Designing a Minibinder for a Phosphatase 2C-like Protein

The target is a protein phosphatase 2C-like protein from Micromonosporaceae. Its binding site combines exposed strands with the face of a neighbouring helix.

Target sequence: MRVRIASESGRPDGRNEDWGGASGGVAVVLDGLTEGPATGCRHGTPWYVRQLGDRLLRLGADREAPLTEVLAGAISEVAGLHASTCDLAHPGSPCSTVTIVRDRSDATVDYLVLSDSSVVLDVADGEPVVVTDRSVENFHPDMQAGAARRAVGLTDLIDAQQKIRNRPDGYWVAQVDPRAADHATTGTLPGVRGAALLSDGVSLLVTTFHAVTWPSLLAIGYAQGPAELIRRTRELEDTDPRCERWPRYKHRDDATAAIVKLAPPDPDR

Starting binder, 71 residues: SISEELKEYYKKVFKEFEKKLKEKLGDREELTDEEEDEFYEEFQKKHPDFLIVLFNNGKEYEVDLDKFPEQ

Predicted starting complex, target first:
């Protein structure tokens, strides 16, 4: 498995709540969620995604461990790191979306997605398999539309979203409760040539800007790399700095992409 | 088994990563962007099968995970 990763903050001060990494046959991209005014945590979201990402790579290197158990273990370990210093019961406690791709050899991969980051699997036969859970968009749709148009305060939307986070009637992210891992979309797929792992700051090229298709995004990623995907994102964002053409919560988002290439199946095996 | 050997190898690599990062951080919560880039580039020279990209310079980083566990 060959992995290329690029990440860029959307903020002038360089704060980035995304994370990317690869080791042990595992690639991970995390998208830390926007904080409310209070989190109950002294560390914050960039610290959280670093701690989670490190553990996902370490635990995920055991190919016999199911990815749901890897994620549950990683969430539990990070909760243990700050339980003595932070209020883990705080609804604003740092949290993240999760994408994982793990090489199983012979063009077979394990994948996991929790929430609205995306894994795009380049399969030998047919269209790319796009794995994402955008169910967060089904909650408070008028507030989401209002926040994207600056008619509703983003803080009010965040407060509303935090009340239904990691609940049976809500949406699921990596936070403090390892049981969130049971709600991930996960599986194993043969005949995979490559993949893209995308924070929503890059997948918006397809989903919001409609500038490229999923096959074109993969082709650009393979030929020109994840940094080119980010550069194209910044170009389009900068044509709409007030978010009027494409309603969005902010001018620039944190943007992270990992482009994965797999070795072809060994014909002798 | 090769699977158990790889698991034990990455366990050691990650322990070394965490130790060296804590030594670099000292009492701070975060490295600067420049310090972090330097830290990961130096770590990857010793462990070429290990890549972390946290933020923010827009640079592309690459790892080939097919070569290194078998060296």

The target's strands include R2 to E8 and W19 to S23, and its helix presents D54, L57, R58 and A61. All structures and binding effects here are computed, not measured, and may be mistaken. Each candidate makes replacements in the incumbent, the best binder so far, and is compared with it.

1. Binder loop residue I52 rests against target W19 and L57, while loop residue E60 meets target P226 and forms a salt bridge with R4. Which way does I52S/E60P move binding? Result: Sharply downward, by prediction. The model cannot place this candidate reliably. Losing a hydrophobic contact, losing a charge pair or constraining the backbone with proline could each be responsible.

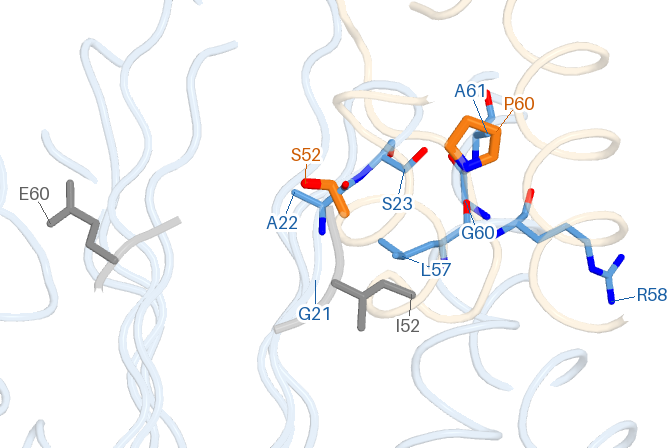
I52S/E60P is laid onto the earlier pose near target A22, L57 and R58, with old side chains gray, new ones orange and target residues blue. Only one of the repeated predictions is pictured each time, with dashes for its possible hydrogen bonds; some don't hold up in repeat predictions, and the text doesn't count them.

2. E62, on the binder's strand, lies against target R4. Is E62Q better, worse or a tie? Result: A predicted tie, so the incumbent stays. Glutamine keeps the R4 contact, although binder D64 loses its salt bridge to target R2. A neutral side chain of similar size seems adequate here.

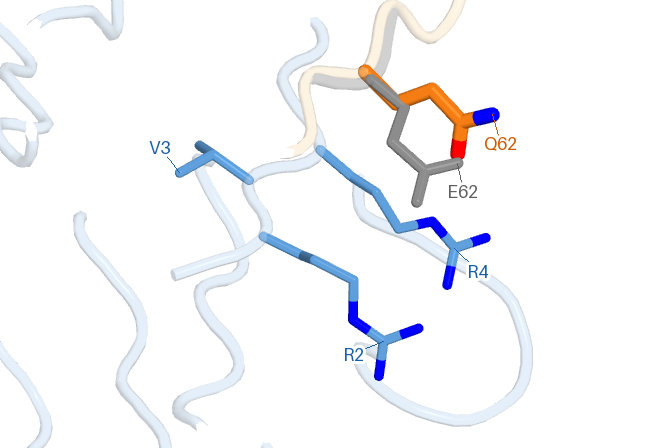
E62Q is shown with target R2, V3 and R4.

3. E18, in the binder's first helix, forms a salt bridge with target R55. Loop residue V53 touches target I5 and pairs backbones with G20. If we make E18M/V53A, do we lose affinity? Result: Yes, predicted affinity falls steeply. No dependable pose emerges. Methionine removes a charge and alanine offers I5 less hydrophobic surface, but we cannot separate their effects.

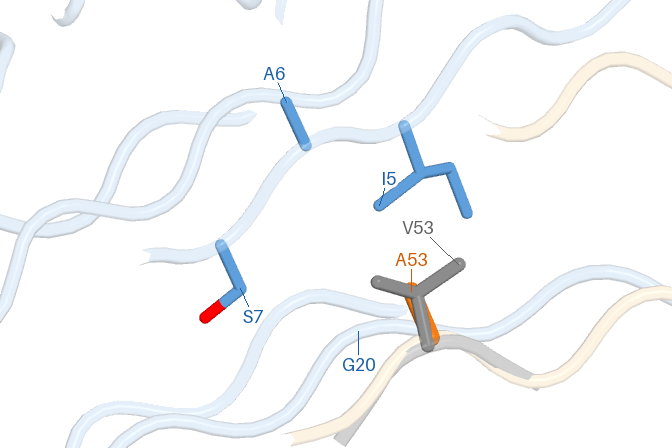
V53A is shown with target I5, A6, S7 and G20.

4. Binder strand residue Y61 makes a backbone hydrogen bond with target I5. Does Y61G diminish binding? Result: No, modelled binding is about the same, and the incumbent remains. Glycine keeps that bond, which may explain why the ring can go. Elsewhere, binder E36 reaches target R50 and binder I52 leaves target L57.

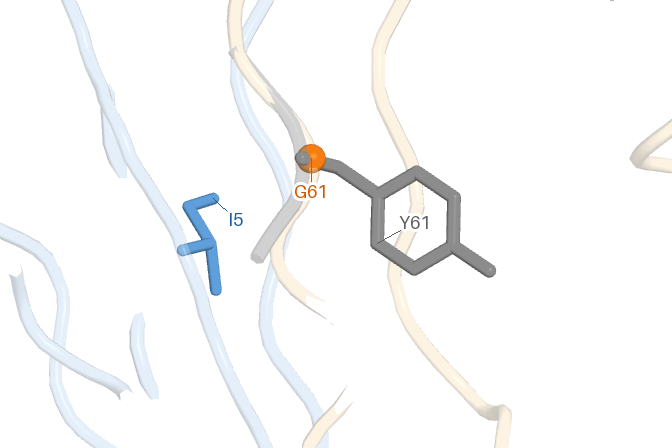
Y61G is shown beside target I5.

5. F14, in the binder's first helix, covers target D54, L57 and R58. Loop residue L65 pairs backbones with target M1 and contacts M1, A22, S23 and G25. Is F14L/L65M better, worse or the same? Result: Better in the prediction, and it becomes the incumbent. L14 touches only D54, while binder Y10 and K11 now reach R58. M65 keeps the backbone bond and trades A22 for G24, and binder L54 leaves target R50. The smaller leucine may let the helix settle differently, or flexible methionine may fit its niche better; neither is tested alone.

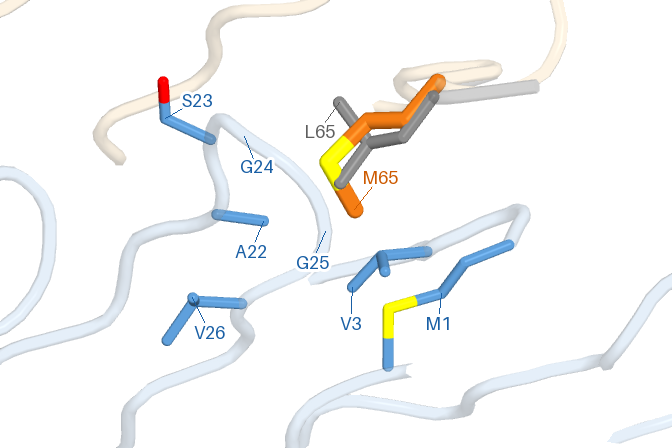
L65M is shown with target M1, V3 and A22 to V26.

6. Binder loop residue G58 makes a backbone hydrogen bond with target S7. Is G58L worse than the incumbent? Result: Yes, it is predicted to be far worse. The binder has no convincing placement. This loop probably needs glycine's small size or its freedom to adopt unusual backbone angles.

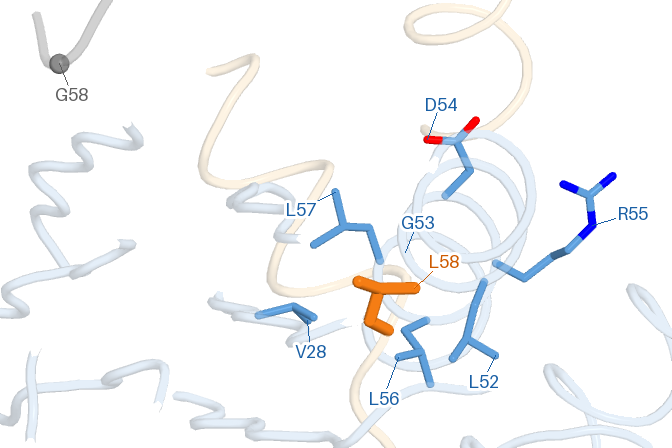
G58L is laid onto the earlier pose, with target V28 and L52 to L57 drawn.

7. Binder Y61 still pairs its backbone with target I5. In which direction does Y61F shift binding? Result: Far downward in the model, with no trustworthy pose. Only a hydroxyl is removed, yet removing the whole ring was tolerated in the starting binder. The contacts do not explain this contrast.

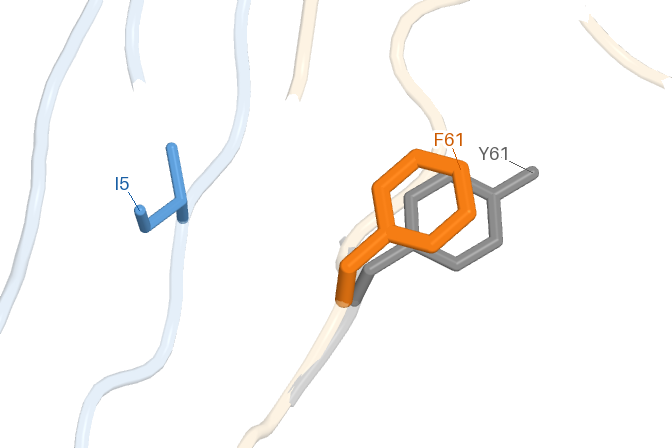
Y61F is shown beside target I5.

8. Y10, in the binder's first helix, contacts target S23, G24, R58 and A61 and hydrogen bonds to G24's backbone. Loop residue F50 leans on target S23. Would you call Y10Q/F50Q better, worse or a tie? Result: Worse, as computed. Q10 retains only G24, and Q50 just brushes S23 and G24. Binder K7 loses its salt bridge to target D62, although binder E18 gains one to target R58. Broad aromatic surfaces probably cover this patch better, but either replacement could carry the cost.

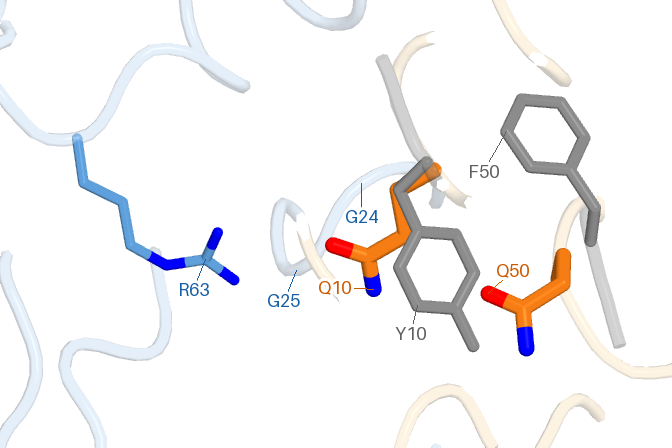
Y10Q/F50Q is shown with target G24, G25 and R63, the old binder laid onto the new pose.

9. Binder strand residue E62 still sits against target R4. Do we lose affinity with E62A? Result: Yes, predicted affinity drops. Alanine still touches R4, but binder Y10 loses target R58 and A61. Since glutamine was tolerated earlier, length or polarity may matter more here than charge.

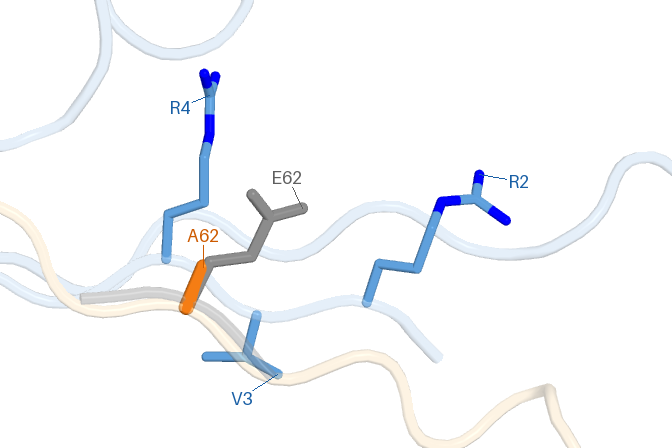
E62A is shown with target R2, V3 and R4.

10. K7, in the binder's first helix, forms a salt bridge with target D62. Is binding diminished by K7M? Result: Yes, the model has it diminished. Methionine merely grazes target R63, binder Y10 loses target R58 and A61, and binder K11 also leaves R58. A new salt bridge between binder E36 and target R50 does not compensate. Lysine may help seat this helix on a charged surface.

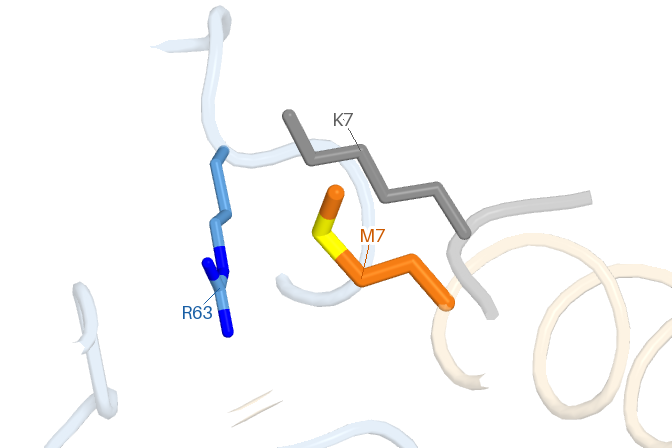
K7M is shown near target R63, the old binder laid onto the new pose.

11. L6, in the binder's first helix, lightly touches target A61. Loop residue N56 contacts target S9 and N16 and hydrogen bonds to G14's backbone. Is L6T/N56S better, worse or the same? Result: Worse, by prediction. S56 keeps those contacts and adds hydrogen bonds to S9 and N16, and binder E18 bridges to target R55. However, T6 has no lasting contact, and binder Y10 loses target R58. Threonine, which suits helices less well, may be the cause, but it is not tested alone.

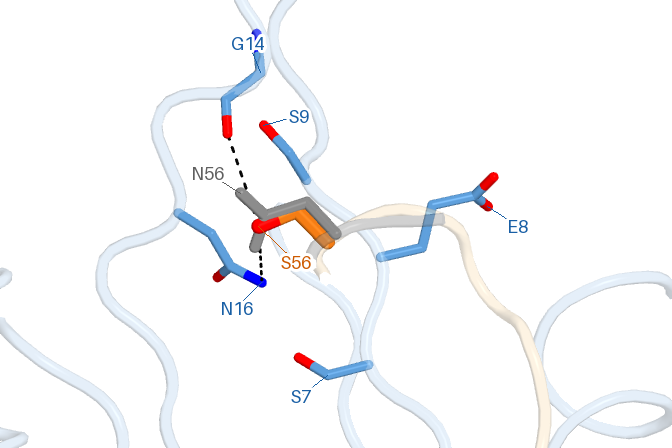
N56S is shown with target S7, E8, S9, G14 and N16.

12. Binder loop residue D49 skims target A22, S23 and G24, while L54 in the same loop has no persistent target contact. Is D49E/L54E worse than the incumbent? Result: No, it is predicted to be equivalent, and is not kept. E49 stays peripheral. E54 gains a hydrogen bond to target W19 and a salt bridge with R50, while binder I52 loses target L57. The polar gains may only balance the lost packing and the cost of shedding water.

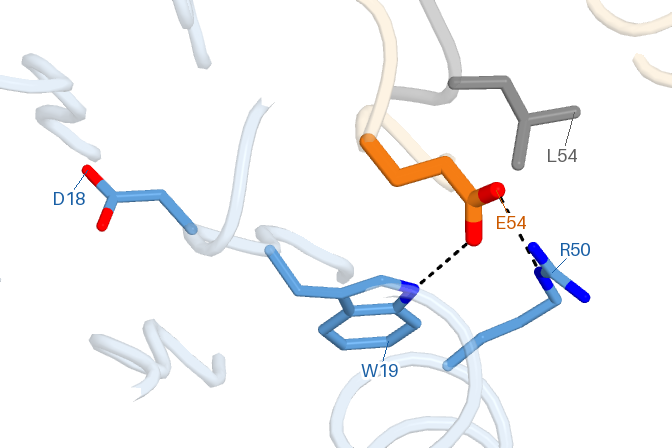
L54E is shown with target D18, W19 and R50.

13. Binder loop residue N56 still meets target S9, G14 and N16. Which way does N56K take binding? Result: Downward in the prediction. Lysine holds no stable contact with the target. Both asparagine and serine can hydrogen bond here, suggesting that a short polar group fits better than a long charged one.

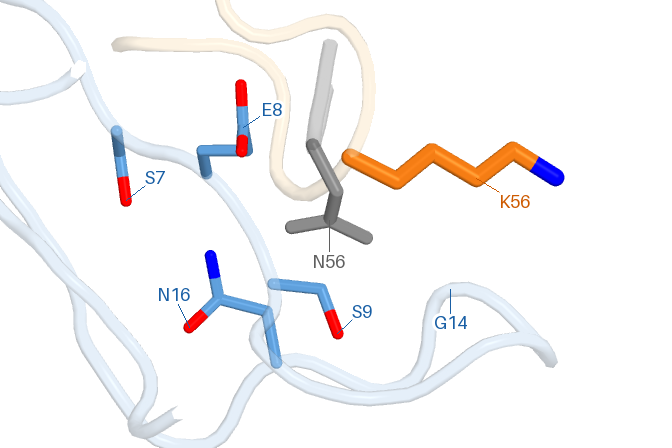
N56K is shown with target S7, E8, S9, G14 and N16.

14. Binder strand residue V63 pairs its backbone with target V3. Is V63A better, worse or a tie? Result: Far better, as modelled, and it becomes the incumbent. Alanine keeps the backbone bond, and contacts change along the binder's first helix. Binder Y10 leaves target G24 and gains D54 and L57, while binder K7 trades its salt bridge with target D62 for contact with R58. Less bulk may let the binder settle more snugly, and that salt bridge appears dispensable.

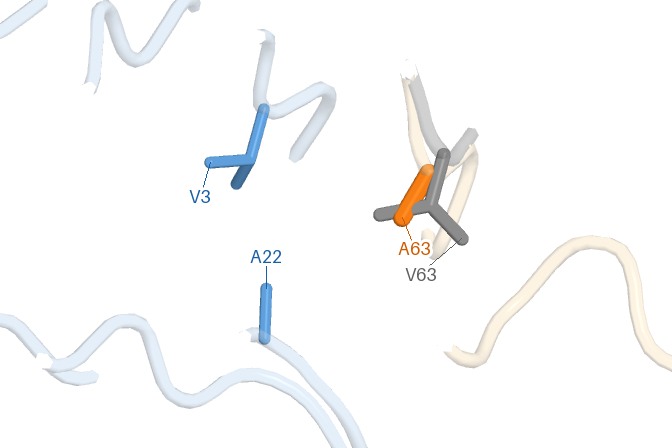
V63A is shown with target V3 and A22.

15. Binder K7 now lies against target R58, and E36, in the binder's second helix, has no consistent target contact. If we make K7L/E36M, do we lose affinity? Result: Yes, a large loss is predicted. The pose shifts, with L7 meeting target R63 and M36 scarcely reaching target R50. Binder L14 gains target L57 and R58, but binder Y10 swaps target S23 and D54 for G24, and binder S3 leaves target D62. As with K7M, losing lysine may unseat the helix, though E36M could contribute.

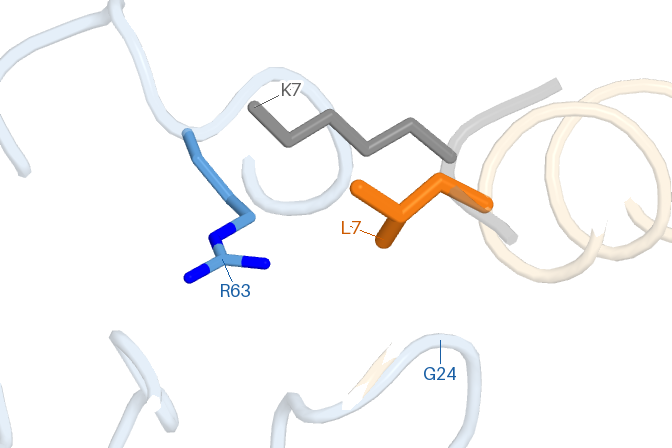
K7L is shown with target G24 and R63, the old binder laid onto the new pose.

16. In the binder's first helix, K7 contacts target R58 and L14 contacts target D54. Does K7L/L14H diminish binding? Result: Yes, predicted binding is greatly diminished. L7 moves to target A61, while H14 hydrogen bonds to target S23 and touches L57 and R58. Binder Y10 loses target D54 and L57, and binder S3 again leaves target D62. K7L is common to this loss and the previous one, which makes it a suspect without proving it responsible.

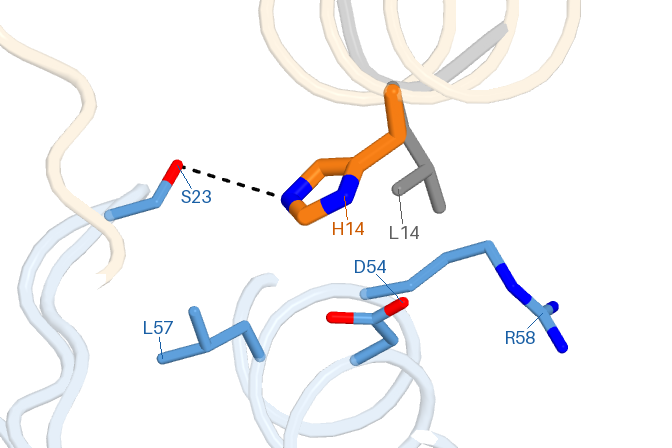
L14H is shown with target S23, D54, L57 and R58, the old binder laid onto the new pose.

The best design is candidate 14, carrying F14L/V63A/L65M. It is predicted to bind far better than the starting binder, and its interface is modelled with confidence.

Final sequence: SISEELKEYYKKVLKEFEKKLKEKLGDREELTDEEEDEFYEEFQKKHPDFLIVLFNNGKEYEADMDKFPEQ

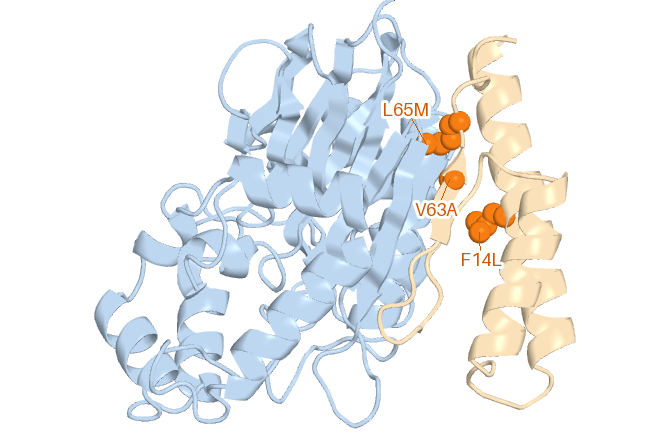
The final complex shows the target in pale blue, the binder in pale orange and the side chains that differ from the start as orange spheres.

So what does this target want? The predictions favor backbone pairing along its strands: binder L51 and V53 with target A22 and G20, and binder G58, Y61, A63 and M65 with target S7, I5, V3 and M1. Among binder side chains, they favor glycine at 58, small alanine at 63 and a longer polar residue at 62. They also support keeping hydrophobic L51, I52 and V53 against target I5 and W19, and acidic E60 against target R4, although none was varied alone.

Against the target's helix, the predictions favor binder lysine at 7 and tyrosine at 10, with leucine at 14 supported only alongside methionine at 65. They argue against hydrophobic replacements at 7, lysine at 56, bulk at 58, phenylalanine at 61 and alanine at 62. They also caution against adding hydrogen bonds or salt bridges at the expense of existing packing.